# Substitutions in a minibinder against the repressor YtrA

The target was YtrA, a helix-turn-helix transcriptional repressor, and the starting design was a 66-residue minibinder. All structures and binding outcomes here were predicted by computation, and none was measured.

Target sequence: MNIIISNSSQEPIYEQIYKQIKNSIIMGEIKTGELLPSIRNLARELQISVITSKRAYEELERDGFIETVPGRGSYVSEQSAEMLKEKRMRMVEEKLFEIVSDSKMLGISLAELHQMLDLIFGEE

Starting binder sequence: PDEDDYDLTEEELMEIAKEEYAKMVKKIVKSGDEKAYKTFKKNLKADADEEFYNYVMKLYEEEKNQ

Modelled complex:
């Protein structure tokens, strides 16, 4: 898990961690049911206080992205599957909107976009 | 039970945090680095509840007055 902390940011450190883990879950980089590092191990890896990592995990659990099982750890929540599906769909739609807007400015037709999509779907 | 970090209670995590901040306070006071102190205080205020914030700031004042 690659988390980058900026001390020059106006965002609190726990919020930076929260957002990056949340985005990794939404993007599927951390899969449903996958075990996260312990609060102490995360703090050790990032060279931060356990207060900070604990706060980040509490916010993730409050928002339904992870579940904590005493004695076993914190896992990406399976109960968030419908929420994740909706967020992923919205992200795809936003990217498509940007692509369509740029394409119209460049004079790219809908037929050309269809051909591009066919090619991309066909790639491995 | 197992000495796995996943078994740590809230009290155990808070004891670790107290030790972490005691060391940080000594380092900040010894250094005299105003920028490091401002960053330390900002991050502590953002991440900790009011009780823990006040606890750590009391340690800072005690160390500074040594």
């Amino acid at each position: 898990m690659n988390i980058i902390i900026s001390n020059s940011s106006q965002e609190p450190i726990y919020e930076q961690i929260y957002k990056q883990i949340k985005n990794s879950i939404i993007m599927g980089e951390i899969k449903t049911g996958e075990l996260l590092p312990s609060i102490r191990n995360l703090a050790r890896e990032l060279q931060i206080s356990v207060i900070t990592s604990k706060r980040a995990y509490e916010e993730l659990e409050r928002d339904g992205f992870i579940e904590t099982v005493p004695g076993r750890g914190s896992y990406v929540s399976e109960q968030s599957a419908e929420m994740l599906k909706e967020k992923r769909m919205r992200m795809v739609e936003e990217k498509l909107f940007e692509i369509v807007s740029d394409s119209k400015m460049l004079g790219i037709s809908l037929a050309e976009l269809h051909q591009m999509l066919d090619l991309i779907f066909g790639e491995e | 039970p197992d000495e796995d970090d996943y078994d740590l209670t809230e009290e155990e995590l808070m004891e670790i945090a107290k030790e972490e901040y005691a060391k940080m306070v000594k380092k900040i006071v010894k250094s005299g680095d105003e920028k490091a102190y401002k960053t330390f205080k900002k991050n502590l205020k953002a991440d900790a509840d009011e009780e823990f914030y006040n606890y750590v700031m009391k340690l800072y004042e005690e160390e500074k007055n040594q």

The binder's first helix lay along target Ile39, Arg40, Ser49, Val50 and Ile51, with binder Glu10 forming a salt bridge to target Lys54. Its second helix met target Pro12, Ile13, Tyr14, Thr52 and Arg55, and its third contributed Phe52 against target Ile51. The binder's N-terminal loop reached the region around target Ser38 and Arg40. Each round altered the current lead, initially this starting design.

## Round 1: Ala17Ile

Binder Ala17, in the first helix, rested against target Ile51. Of the current lead and the Ala17Ile variant, the better predicted binder was the lead. The variant could not be placed reliably on the target, so its contacts were unknown. A branched side chain may have needed more room than the alanine's methyl group occupied.

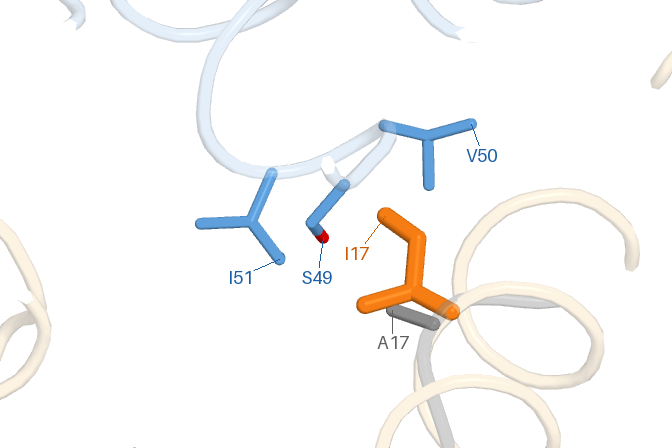
Ala17Ile, overlaid on the earlier pose near target Ser49, Val50 and Ile51, with the old side chain gray, the new one orange and target residues blue. Each close-up shows one of several predicted models, with close polar atoms joined by dashes; some don't hold up in repeat predictions, and the text doesn't count them.

## Round 2: Ala17Leu

Leucine replaced the same alanine beside target Ile51. Ala17Leu was predicted to be strongly affinity-lowering, and again no dependable pose emerged. Leucine suits helices well, so bulk seemed a likelier problem than helix stability. Ala17 stayed.

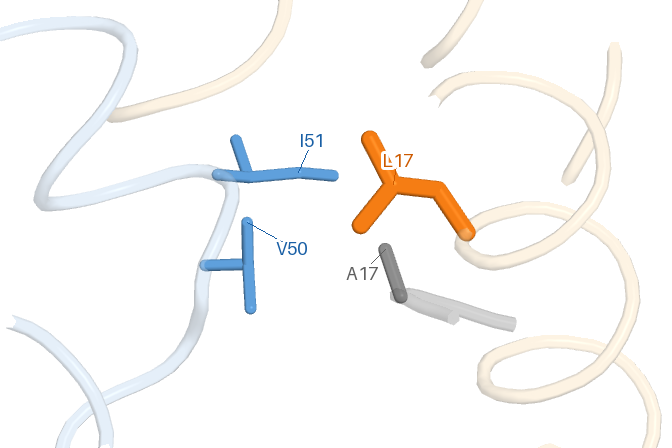
Ala17Leu with target Val50 and Ile51.

## Round 3: Leu8Gln and Asp47Ala

Binder Leu8, in the N-terminal loop, touched target Arg40. Binder Asp47, in the second helix, lay against target Tyr14 and Thr52 and hydrogen-bonded to the threonine. Compared with the current lead, the pair was predicted to enhance affinity, and both substitutions were carried forward.

Gln8 kept the Arg40 contact, while Ala47 met target Ile51. Binder Asn43 gained a hydrogen bond to the backbone of target Ile13. Binder Asp5 lost its salt bridges to target Arg40 and Arg44, while binder Asp4 engaged Arg44 and target Ser38. Removing a charge near the hydrophobic Ile51 may have helped, but this round could not divide the credit.

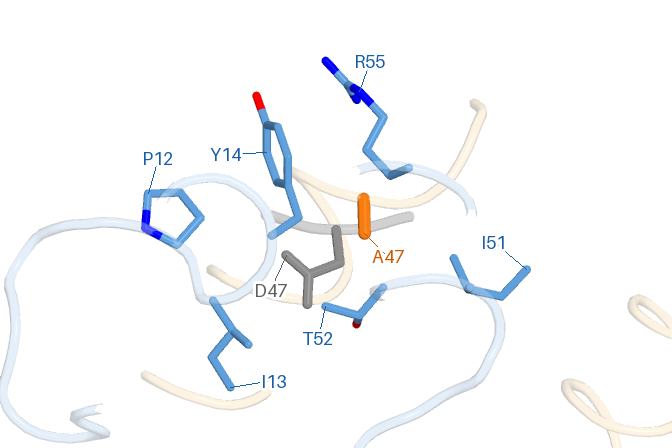
Asp47Ala with target Tyr14, Ile51, Thr52 and Arg55.

## Round 4: Leu13Tyr and Glu20Lys

In the first helix, binder Leu13 sat against target Ile39 and Val50. Binder Glu20 touched target Ser49 and Val50, hydrogen-bonding to the serine and to the valine's backbone. Introducing both substitutions greatly decreased predicted affinity, and they were dropped.

The variant had no trustworthy pose. Tyrosine may have crowded its site, and lysine cannot accept hydrogen bonds as glutamate does, but their effects were not separated.

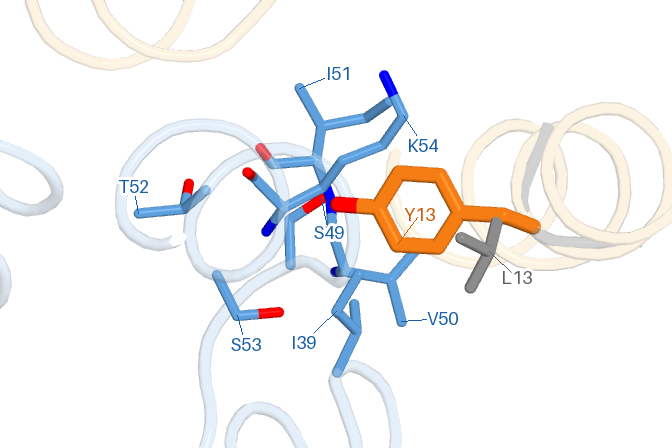
Leu13Tyr, overlaid on the earlier pose near target Ile39, Val50 and Lys54.

## Round 5: Glu20Gln

Glutamine replaced the binder glutamate that bonded to target Ser49 and the Val50 backbone. Against the current lead, Glu20Gln was predicted to give a better binder, and the variant became the lead.

Gln20 kept the backbone bond and still touched Ser49. Binder Tyr21 now supplied the hydrogen bond to that serine and also reached target Ile51, which binder Met14 no longer touched. The neutral amide probably preserved glutamate's reach while costing less to withdraw from water.

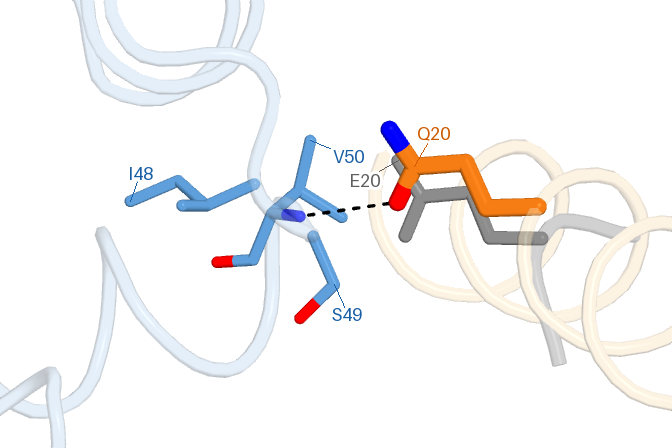
Glu20Gln with target Ile48, Ser49 and Val50.

## Round 6: Gln20His

Histidine replaced binder Gln20, which touched target Ser49 and bonded to the target Val50 backbone. The variant's predicted binding was much weaker than that of the current lead.

His20 lay against target Ile48 and Ser49 without the backbone bond. Binder Tyr21 lost its Ser49 bond and Ile51 contact, although binder Ala47 gained target Thr52. The shorter, stiffer side chain apparently could not reach where glutamate and glutamine had. Gln20 stayed.

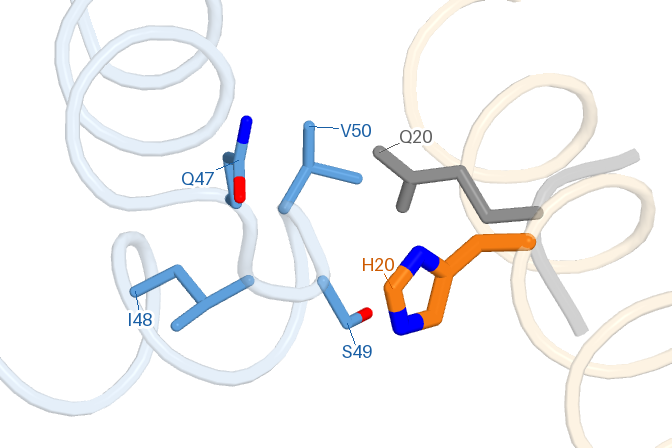
Gln20His with target Ile48, Ser49 and Val50.

## Round 7: Ala46Leu

Binder Ala46, in the second helix, nestled against target Pro12 and Tyr14, and its backbone hydrogen-bonded to target Arg55. Between the current lead and Ala46Leu, the prediction favored the lead by a wide margin.

Leu46 retained Pro12 and the Arg55 bond but lost Tyr14. Binder Lys42 and Asn43 lost their bonds to the backbone of target Ser9 and Ile13, respectively. The larger side chain probably pushed this helix away from the target.

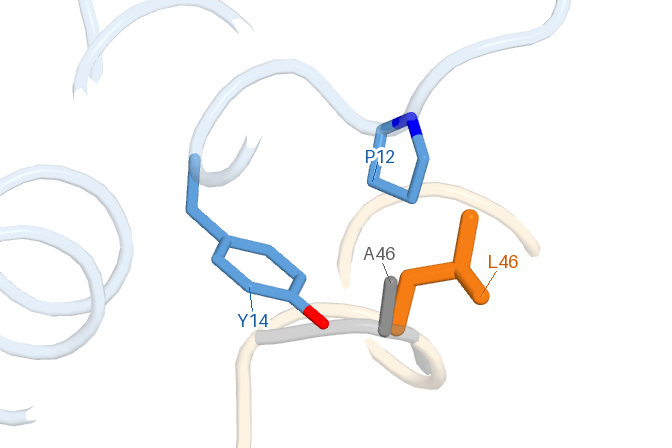
Ala46Leu with target Pro12 and Tyr14.

## Round 8: Leu13Glu

Binder Leu13 made hydrophobic contact with target Ile39 and Val50. Leu13Glu was classed as sharply affinity-lowering in the prediction and was discarded.

Glu13 still touched Ile39 and formed a salt bridge with target Lys54, but lost Val50, while binder Tyr21 left target Ile51. The new charge pair seemingly could not repay the loss of nonpolar packing.

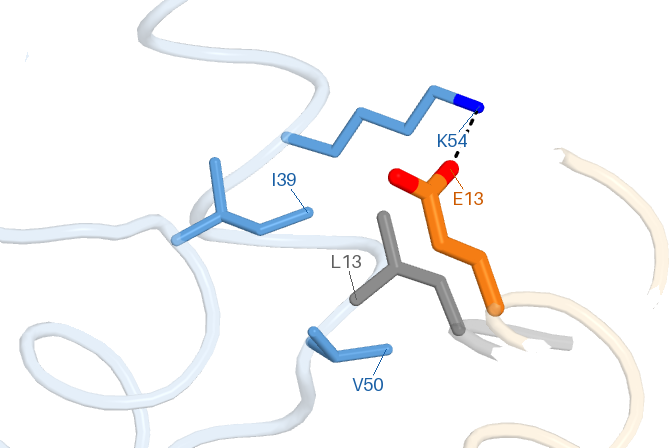
Leu13Glu with target Ile39, Val50 and Lys54.

## Round 9: Ala47Leu

Binder Ala47 lay against target Ile51. Compared with the current lead, Ala47Leu was predicted to reduce affinity greatly, so alanine remained.

Leu47 touched target Tyr14, Ile51, Thr52 and Arg55, and its backbone bonded to Arg55. However, binder Lys42 and Asn43 lost their bonds to the target backbone, and binder Tyr21 lost Ile51. As at position 46, extra bulk appeared to unseat the neighboring interactions.

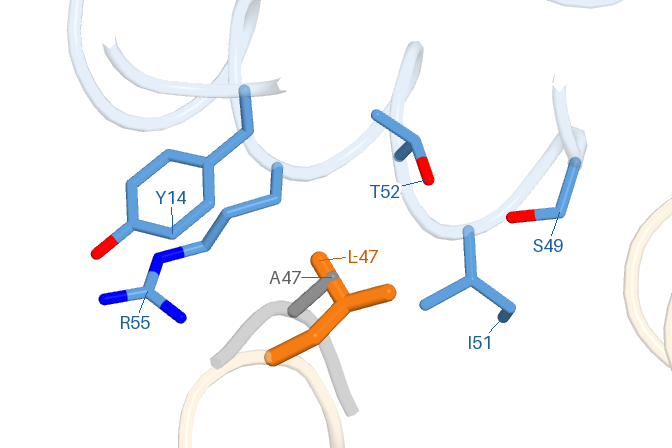
Ala47Leu with target Tyr14, Ile51, Thr52 and Arg55.

## Round 10: Asp5Leu and Ala17Met

In the current lead, the binder's loop residue Asp5 hydrogen-bonded to target Asn41, and binder Ala17 touched target Ile51. Introducing the two substitutions decreased predicted affinity severely, and neither was kept.

The complex could not be modelled with confidence. Crowding by methionine would fit the earlier results at position 17, though losing the Asp5 bond could also have contributed.

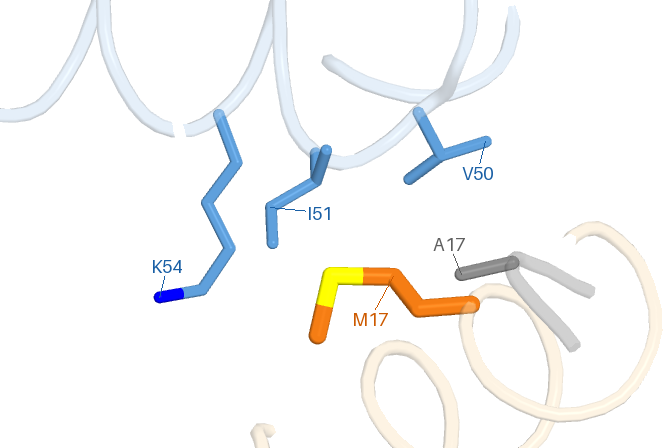
Ala17Met with target Val50, Ile51 and Lys54.

## Round 11: Asn43Gln and Ala48Val

Binder Asn43 rested on target Ile13 and hydrogen-bonded to its backbone. Binder Ala48, in the loop after the second helix, only grazed target Ile51. Against the current lead, the pair was predicted to leave a far poorer binder, and it was set aside.

No reliable pose was found. A longer amide might have overshot the backbone, or valine might have crowded the loop, but this round could not distinguish the two.

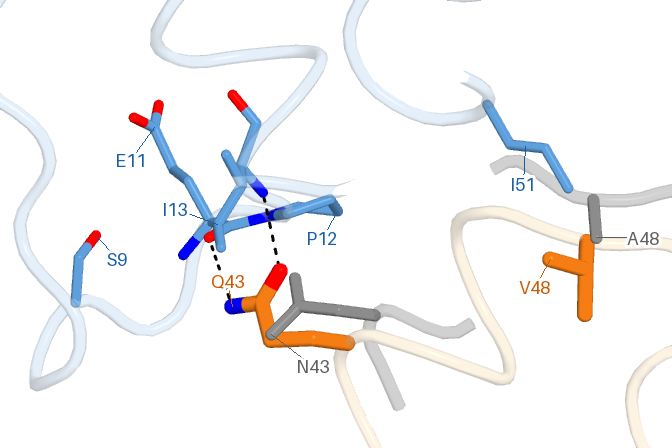
Asn43Gln and Ala48Val with target Pro12, Ile13 and Ile51.

## Round 12: Ala47Asp

The original aspartate replaced binder Ala47, which touched target Ile51, while Gln8 and Gln20 stayed in place. Predicted binding of this variant was weaker than that of the current lead.

Asp47 regained its hydrogen bond to target Thr52 but gave up Ile51. The bond probably did not offset partly burying a charge. This reversal supported a role for Ala47 in the round 3 gain, and the alanine was retained.

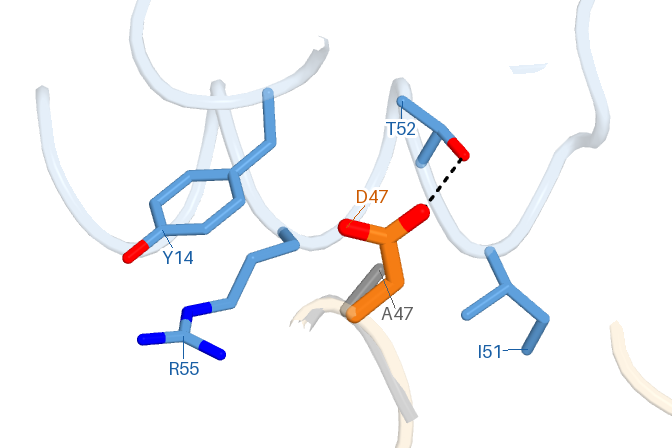
Ala47Asp with target Tyr14, Ile51, Thr52 and Arg55.

## Round 13: Ala48Val

Valine was now tried alone in place of binder Ala48, at the edge of target Ile51. Of the two designs, the current lead was by far the better predicted binder.

Val48 packed against Ile51, as did binder Met14, but binder Tyr21 and Ala47 both lost it. The valine seemed to displace more useful contacts, and could by itself have accounted for much of the round 11 loss.

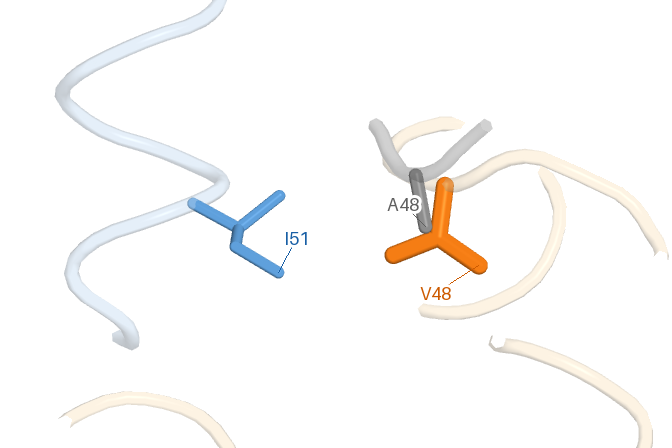
Ala48Val with target Ile51.

## Round 14: Ala48Leu

Leucine replaced the same binder alanine that brushed target Ile51. Ala48Leu was predicted to be markedly affinity-lowering, and Ala48 stayed.

Leu48 reached Ile51, and binder Tyr6 gained target Gly73. Yet binder Gln8, Leu13 and Tyr21 lost target Arg40, Ile39 and Ile51, respectively. Such widespread changes suggested that added bulk here shifted the whole binder.

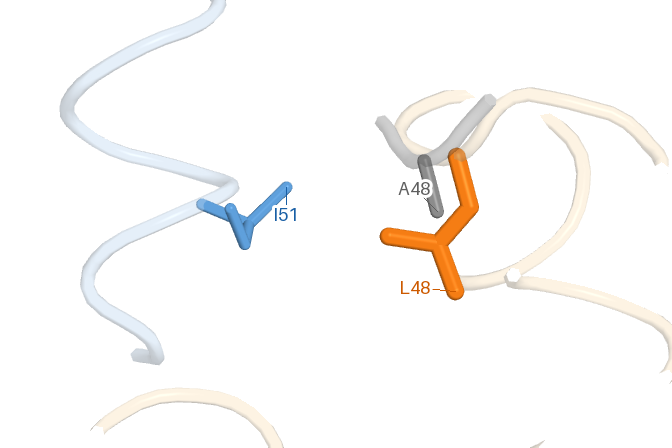
Ala48Leu with target Ile51.

## Round 15: Ala47Gly

This substitution removed the methyl group with which binder Ala47 touched target Ile51. Compared with the current lead, Ala47Gly was predicted to reduce affinity, and it was not kept.

Gly47 only skimmed target Ile51 and Arg55. Glycine probably left a gap and may have loosened the helix. With leucine and aspartate also disfavored, the site appeared to suit a small nonpolar side chain.

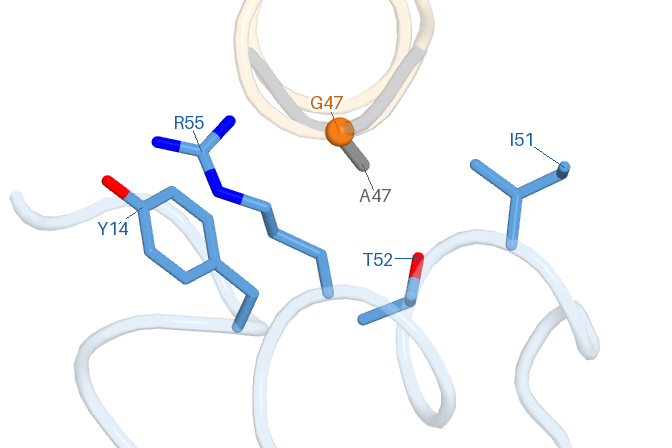
Ala47Gly with target Tyr14, Ile51, Thr52 and Arg55.

## Round 16: Lys42Tyr

Binder Lys42, in the second helix, hydrogen-bonded to the backbone of target Ser9. Introducing Lys42Tyr increased predicted affinity, and the variant became the current lead.

Tyr42 bonded instead to the backbone of target Gln10 and lay against target Pro12. Aromatic rings pack well on proline, so tyrosine probably added a nonpolar contact while preserving a polar link to this loop.

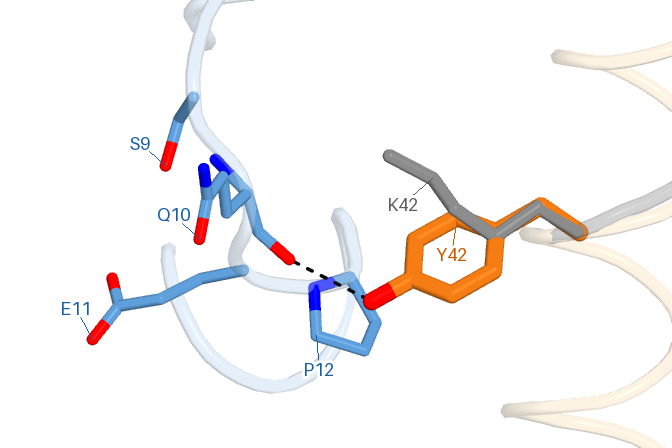
Lys42Tyr with target Ser9, Gln10, Glu11 and Pro12.

## Round 17: Asp5Glu

By now, binder Asp5 made only glancing contact with target Ser38 and Asn41. Against the current lead, Asp5Glu was predicted to leave binding essentially unchanged, so Asp5 stayed.

Glu5 just brushed Ser38. Lengthening a peripheral side chain without altering its charge presumably mattered little.

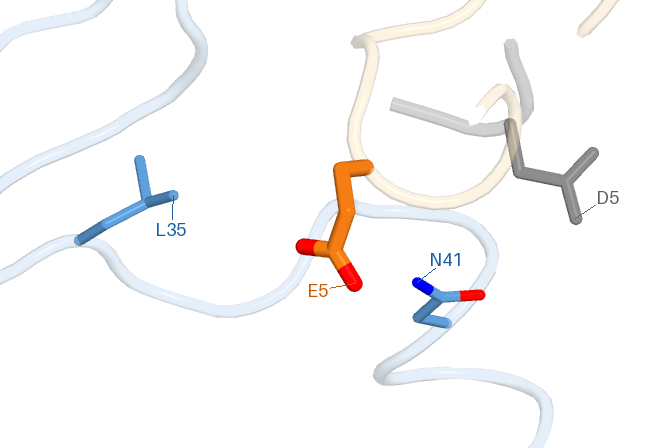
Asp5Glu, with the old binder overlaid on the new pose, near target Leu35 and Asn41.

## Round 18: Tyr42Trp and Phe52Gln

Binder Tyr42 touched target Pro12 and bonded to the target Gln10 backbone, while binder Phe52, in the third helix, leaned on target Ile51. The double variant's predicted binding was weaker than that of the current lead, and both substitutions were dropped.

Trp42 kept Pro12 but lost the bond, and Gln52 still touched Ile51. Binder Gln20 gained a bond to the target Ile48 backbone and binder Met24 met target Ser49, but Gln20 lost its packing on target Val50 and binder Ala47 left Ile51. Either the missing hydroxyl or the more polar neighbor for Ile51 could have been responsible.

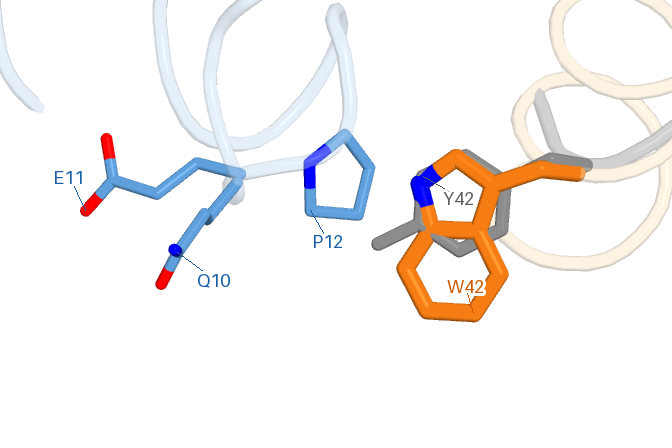
Tyr42Trp with target Gln10, Glu11 and Pro12.

## The final design

The best design overall came from round 16 and carried Leu8Gln, Glu20Gln, Lys42Tyr and Asp47Ala. It was predicted to bind far better than the starting design, and its interface was modelled with confidence.

Final binder sequence: PDEDDYDQTEEELMEIAKEQYAKMVKKIVKSGDEKAYKTFKYNLKAAADEEFYNYVMKLYEEEKNQ

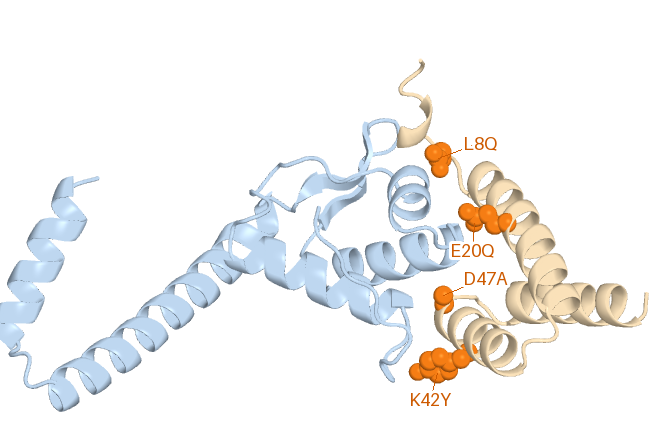
The whole final complex, with the target pale blue, the binder pale orange and side chains that differ from the start as orange spheres.

## What the predictions favored against YtrA

The predictions favored a close fit around target Ile51, shared by binder Ala17, Tyr21, Ala47 and Phe52. Alanine was preferred at binder positions 17, 47 and 48, and at 46 beside target Pro12 and Tyr14. Binder position 13 suited a hydrophobic leucine against target Ile39 and Val50, with binder Ile16 alongside.

Around this core, the predictions favored neutral side chains able to bond to the target's backbone: binder Gln20 to Val50, and binder Tyr42 to Gln10 with its ring on Pro12. Binder Asn43 bonded likewise to target Ile13, and binder Tyr21 to target Ser49. These last two were never varied alone, nor were binder Gln8 on target Arg40 or binder Glu10 paired with target Lys54.

The changes to avoid, by these predictions, were enlarging those alanines, placing an acid at binder position 13 or 47, and using glycine at 47 or histidine at 20. A new local contact often came with lower predicted affinity when established contacts elsewhere were lost.